# Mutating a minibinder against GldC

The target is the gliding motility protein GldC, from the Bacteroidota/Chlorobiota group.

Target sequence: MKKSEIKISVELDEQNIPEKITWDADEKQGEGPSETKSVSLSLWDDETKNTLRIDLWAKDMPVEDMKRFYIDCIGGMAQSILNSTGDEFMSSELNAVCDRFVTHLKNEMS

Starting binder: QGLLITDSNGQPIPLEFDDDDDDEGKPREKTIIIRLPINDDYSLEITITLTKDKNGKKKLEIEIVIVPN

All structures and binding outcomes here were computed, and none was measured in the lab.

## Step 1: K58F

The binder's Lys58 paired backbones with target Leu12, rested against it and hydrogen-bonded to target Asn16. With K58F, predicted engagement was severely impaired.

Phenylalanine kept the pairing and touched both residues, but its ring could not supply the hydrogen bond to Asn16. That loss may have mattered, as may more distant ones at target Asp45 and Ile54.

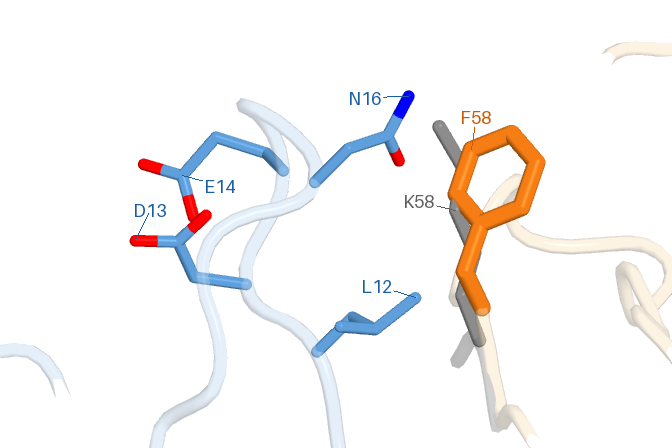
K58F beside target Leu12 and Asn16, with the old side chain gray, the new one orange and target residues blue. These views use one predicted model apiece and draw its polar contacts as dashes; some don't hold up in repeat predictions, and the text doesn't count them.

## Step 2: L4R

The binder's Leu4 made a backbone hydrogen bond with target Asp55. The L4R variant was predicted to associate more readily than the starting design, and became the incumbent, the best design so far.

Arginine kept that bond and added no contacts. Its positive charge may have suited the acidic Asp55, though no salt bridge appeared.

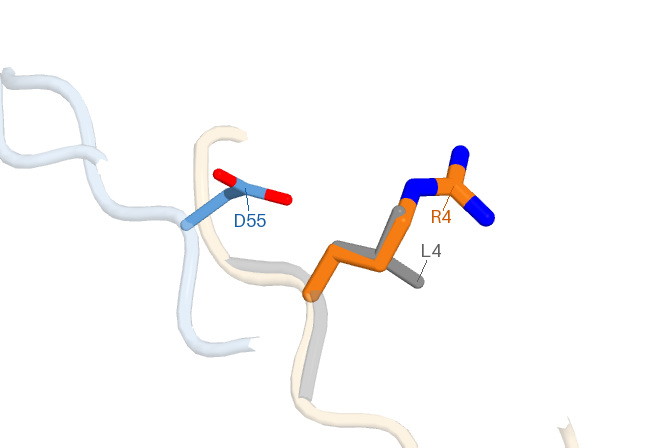
L4R beside target Asp55.

## Step 3: T6I/S8P/E61V

In the binder, Thr6 paired backbones with target Arg53, Ser8 hydrogen-bonded to target Asp45, Thr48 and Asn50, and Glu61 grazed target Lys7 through Ser9. With T6I/S8P/E61V, computed binding came out stronger, and all three were carried forward.

Ile6 kept the pairing, and Val61 settled against target Lys7. Pro8 gave up serine's side-chain hydrogen bonds but reached target Thr51 and Leu52. Broader nonpolar contact plausibly helped, though no single mutation could be credited.

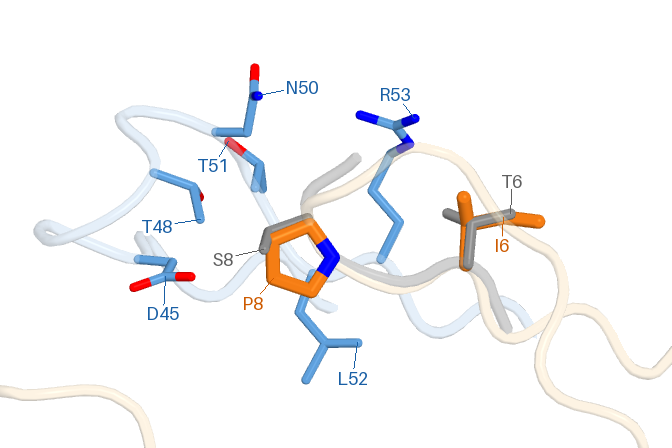
S8P and T6I near target Asp45, Asn50, Leu52 and Arg53.

## Step 4: Q1G/E63R

The binder's Gln1 leaned on target Ile17, while Glu63 lay against target Lys7, near the similarly charged Glu5. By the model's reckoning, Q1G/E63R was a stronger binder, and it became the incumbent.

Gly1 only skimmed the target. Arg63 formed a salt bridge with Glu5, and turning repulsion into attraction may have outweighed its proximity to the positive Lys7. Neither mutation was tested alone.

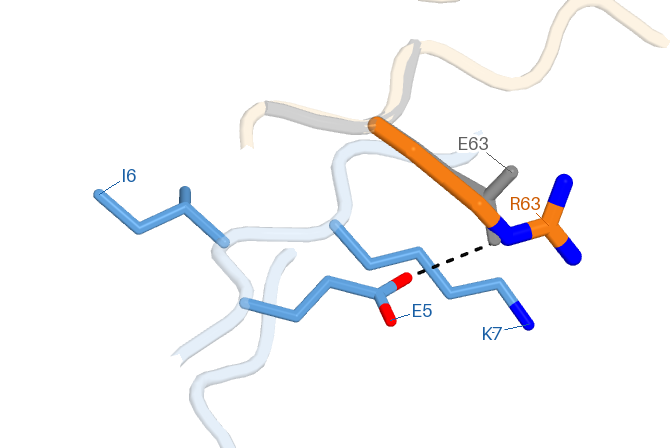
E63R beside target Glu5 and Lys7.

## Step 5: I6P

The binder's Ile6 shared a backbone hydrogen bond with target Arg53. Taking on I6P was predicted to impair engagement.

Proline touched target Leu52 and Ile54, but the bond vanished, as did the one between binder Pro8 and target Asn50. Lacking an amide hydrogen and restricting the backbone, proline probably disrupted the strand pairing.

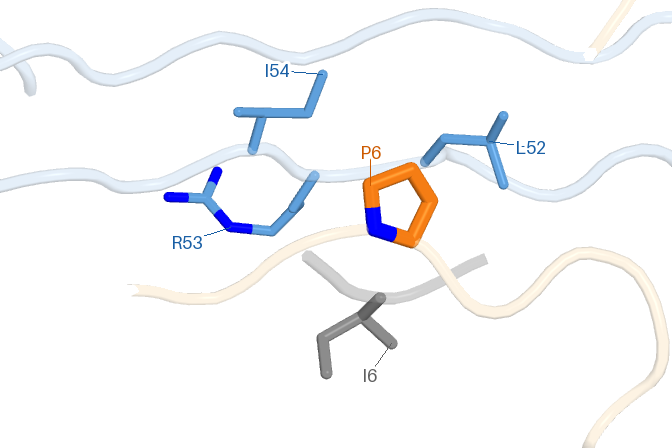
I6P beside target Leu52, Arg53 and Ile54.

## Step 6: P8L/K58T

The binder's Pro8 nestled against target Asp45 and Asn50 through Leu52, while Lys58 contacted target Leu12 and Asn16. In the model, P8L/K58T associated less readily than the incumbent.

Leu8 no longer packed against Asn50, though its backbone bond survived. Thr58 lost the hydrogen bond to Asn16, echoing K58F, but either mutation could have been responsible.

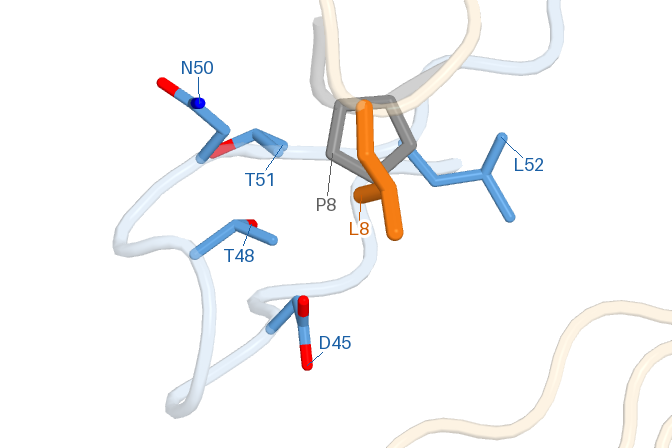
P8L near target Asp45, Asn50, Thr51 and Leu52.

## Step 7: L3E

The binder's Leu3 sat against target Pro18 and Leu56. With L3E, predicted binding came out weaker than for the incumbent.

Glutamate made only glancing contacts. A charged group is costly to strip of water, which likely made it a poor match for this nonpolar patch.

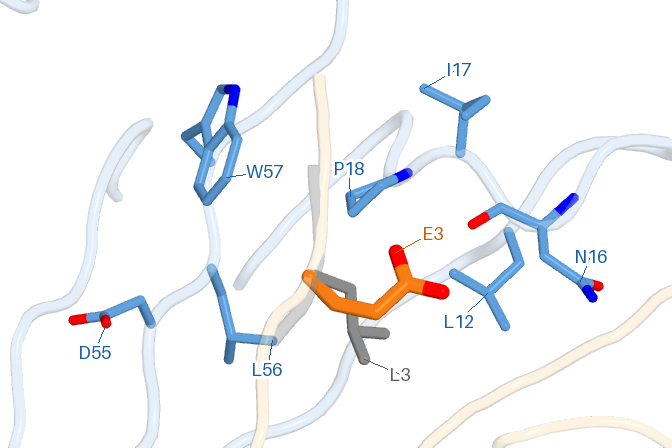
L3E near target Pro18 and Leu56.

## Step 8: L15E/I62L/I64Q

The binder's Leu15 made a backbone hydrogen bond to target Asn16. Ile62 and Ile64 paired with target Ile8 and Ile6, respectively, and Ile62 also touched target Ile54. The model judged L15E/I62L/I64Q a far weaker binder.

It could not place this variant reliably, leaving the new contacts unknown. Isoleucine favors strands, so replacing it twice may have undermined this binding edge.

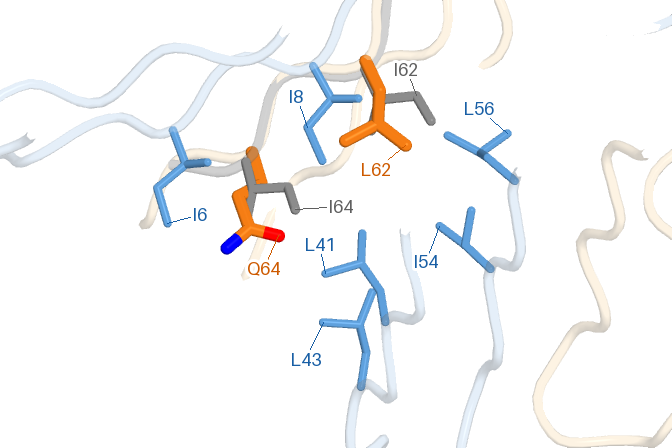
I62L and I64Q with target Ile6, Ile8 and Ile54.

## Step 9: I46E

The binder's Ile46 pressed against target Leu43 and Leu52. Adopting I46E was expected to impair engagement.

Glutamate still reached Leu43 but lost Leu52, and binder Leu44 lost its own contact with Leu43. The likely problem was a charge inside a hydrophobic cluster.

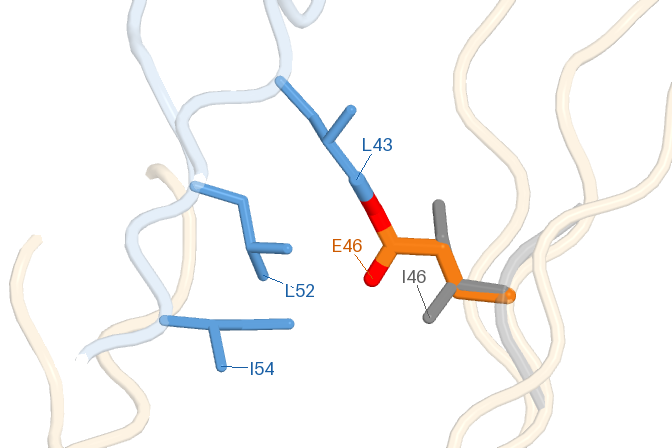
I46E near target Leu43, Leu52 and Ile54.

## Step 10: G1A/R4F/I62H

The binder's Gly1 brushed the surface, Arg4 paired with target Asp55, and Ile62 contacted target Ile8 and Ile54. The G1A/R4F/I62H variant was predicted to associate far less readily.

No dependable bound arrangement emerged. A polar histidine among hydrophobic residues was one suspect, and the removal of Arg4's charge was another.

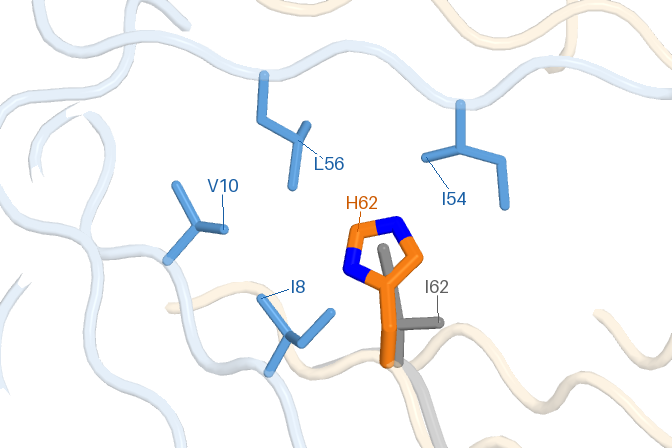
I62H with target Ile8, Val10, Ile54 and Leu56.

## Step 11: G2I/I34F/R63D

The binder's Gly2 paired with target Trp57, Ile34 touched target Leu52, and Arg63 formed the salt bridge to target Glu5. With G2I/I34F/R63D, modelled binding came out weaker.

Ile2 added packing against Trp57, and Phe34 stayed on Leu52. Asp63 hydrogen-bonded to target Ser4 but gave up the salt bridge, a plausible cost that this combination could not isolate.

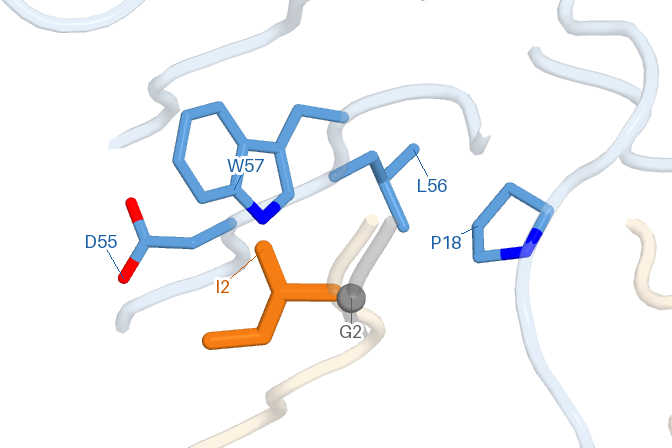
G2I near target Leu56 and Trp57.

## Step 12: I66V

The binder's Ile66 only grazed target Ser4. By the model's estimate, I66V was about as good a binder as the incumbent, which stayed in place.

Valine remained peripheral, brushing target Lys3 and Ser4, so the smaller side chain probably had little to lose.

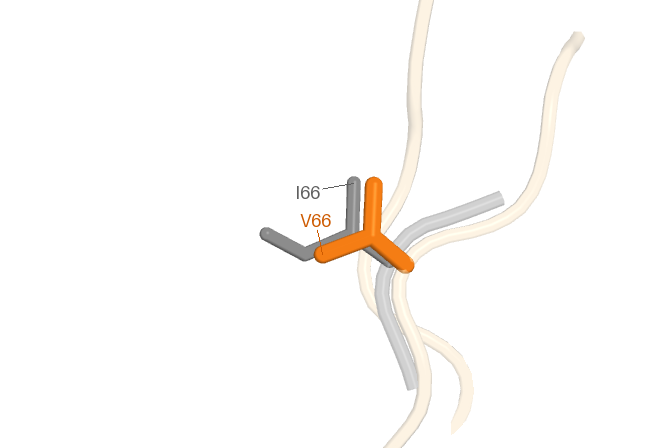
I66V, with no target residue close enough to be drawn.

## Step 13: P8N

The binder's Pro8 lay against target Asp45 and Asn50 through Leu52. With P8N, predicted engagement was roughly preserved, and the incumbent kept its proline.

Asparagine packed less widely, but hydrogen-bonded to Asp45 and made backbone bonds to target Thr48 and Asn50. Polar contacts apparently compensated for the lost packing.

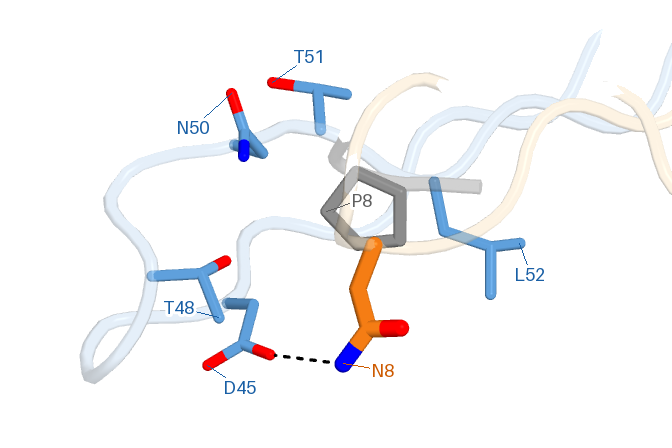
P8N near target Asp45, Thr48 and Asn50.

## Step 14: P8D/L15H/L60F

The binder's Pro8 adjoined target Asp45, while Leu15 and Leu60 made backbone bonds to target Asn16 and Val10, respectively. In the model, P8D/L15H/L60F associated far less readily.

Phe60 added packing against Val10, but His15 made no lasting contact, and Asp8 put a negative charge beside Asp45. Since the similarly shaped asparagine had been tolerated, repulsion was a reasonable suspect, though the other mutations may have contributed.

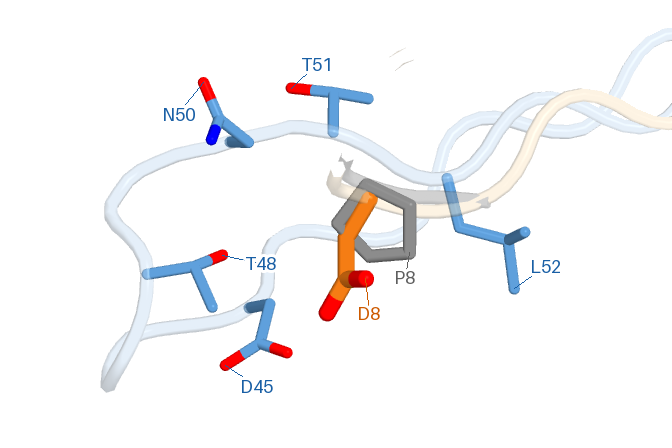
P8D near target Asp45 and Asn50.

## Step 15: R4K/N39D/K59H

The binder's Arg4 paired with target Asp55, Asn39 had no consistent partner, and Lys59 skimmed target Val10 and Leu12. With R4K/N39D/K59H, computed binding came out about equal, and the mutations were not kept.

Lys4 preserved the pairing, Asp39 stayed uninvolved, and His59 touched target Glu11. The result fitted the idea that either positive residue could serve at binder position 4.

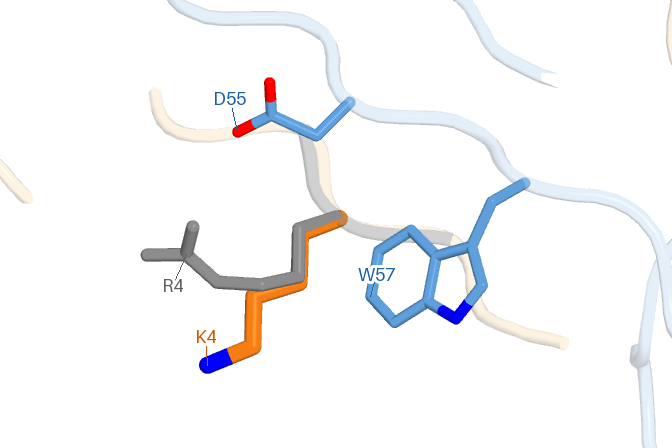
R4K beside target Asp55 and Trp57.

## Step 16: L3F/K59D/I62V

The binder's Leu3 touched target Pro18 and Leu56, Lys59 made only faint contacts, and Ile62 reached target Ile54. The model rated L3F/K59D/I62V a weaker binder.

Phe3 traded Pro18 for target Leu12 and Asn16, while Asp59 remained marginal. Val62 kept its backbone pairing, but both it and binder Ile5 lost touch with Ile54. Looser packing there may have contributed.

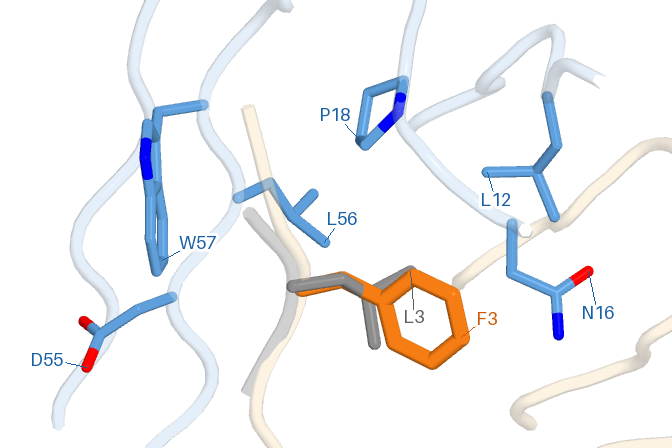
L3F near target Leu12, Asn16, Pro18 and Leu56.

## Step 17: L15F/R63E/I64R

The binder's Leu15 bonded to target Asn16, Arg63 bridged to target Glu5, and Ile64 paired with target Ile6. Taking on L15F/R63E/I64R was predicted to impair engagement severely.

The modelled placement was too uncertain to reveal contacts. Glu63 may have restored the repulsion with Glu5, and Arg64 may have brought charge into nonpolar surroundings.

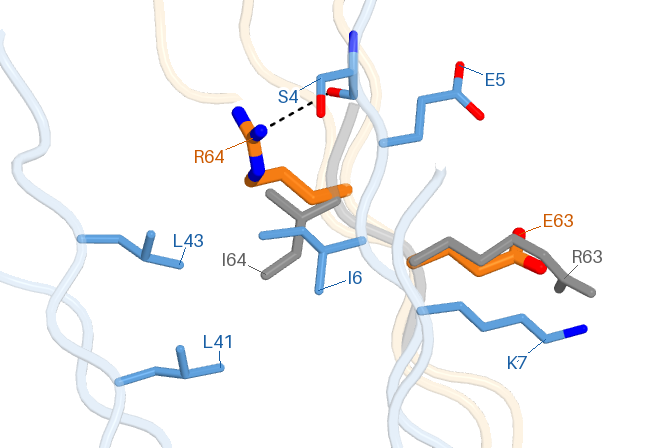
R63E and I64R with target Glu5, Ile6, Lys7, Leu41 and Leu43.

## The resulting design

The best design overall emerged from step 4 and carried Q1G/L4R/T6I/S8P/E61V/E63R. Its predicted binding was far better than the starting design's, and its interface was modelled with confidence.

Final sequence: GGLRIIDPNGQPIPLEFDDDDDDEGKPREKTIIIRLPINDDYSLEITITLTKDKNGKKKLVIRIVIVPN

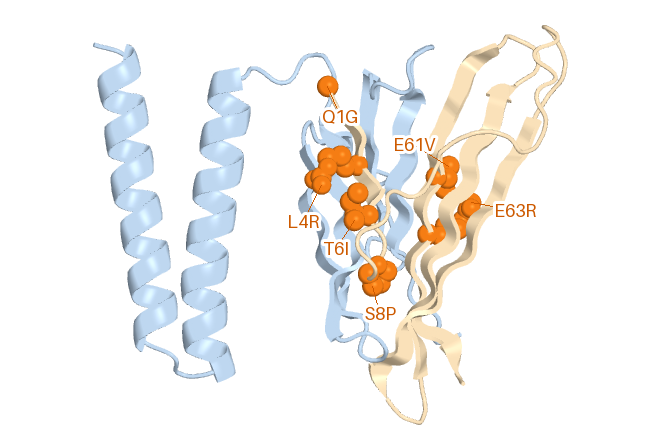
The final complex, with the target pale blue, the binder pale orange and side chains that differ from the start as orange spheres.

## What GldC wants from a binder

The predictions favored two binder strands pairing backbone to backbone with the target. Binder positions 2, 4 and 6 met target Trp57, Asp55 and Arg53, while binder positions 58, 60, 62 and 64 met target Leu12, Val10, Ile8 and Ile6.

They also favored aliphatic side chains over the target's hydrophobic surface. The clearest cases were binder Leu3, against target Pro18 and Leu56, and binder Ile46, against target Leu43 and Leu52. Isoleucine looked preferable at binder positions 62 and 64 too, though these changed only in combinations.

Among the binder's polar contacts, the model preferred a positive residue at 4 near target Asp55, lysine at 58 for target Asn16, and probably arginine at 63 opposite target Glu5. Binder position 8 accepted proline or asparagine, and position 66 took isoleucine or valine.

The predictions argued against glutamate at binder positions 3 and 46, proline at 6 and phenylalanine at 58. Less directly, they also discouraged acidic side chains facing target Glu5 or Asp45.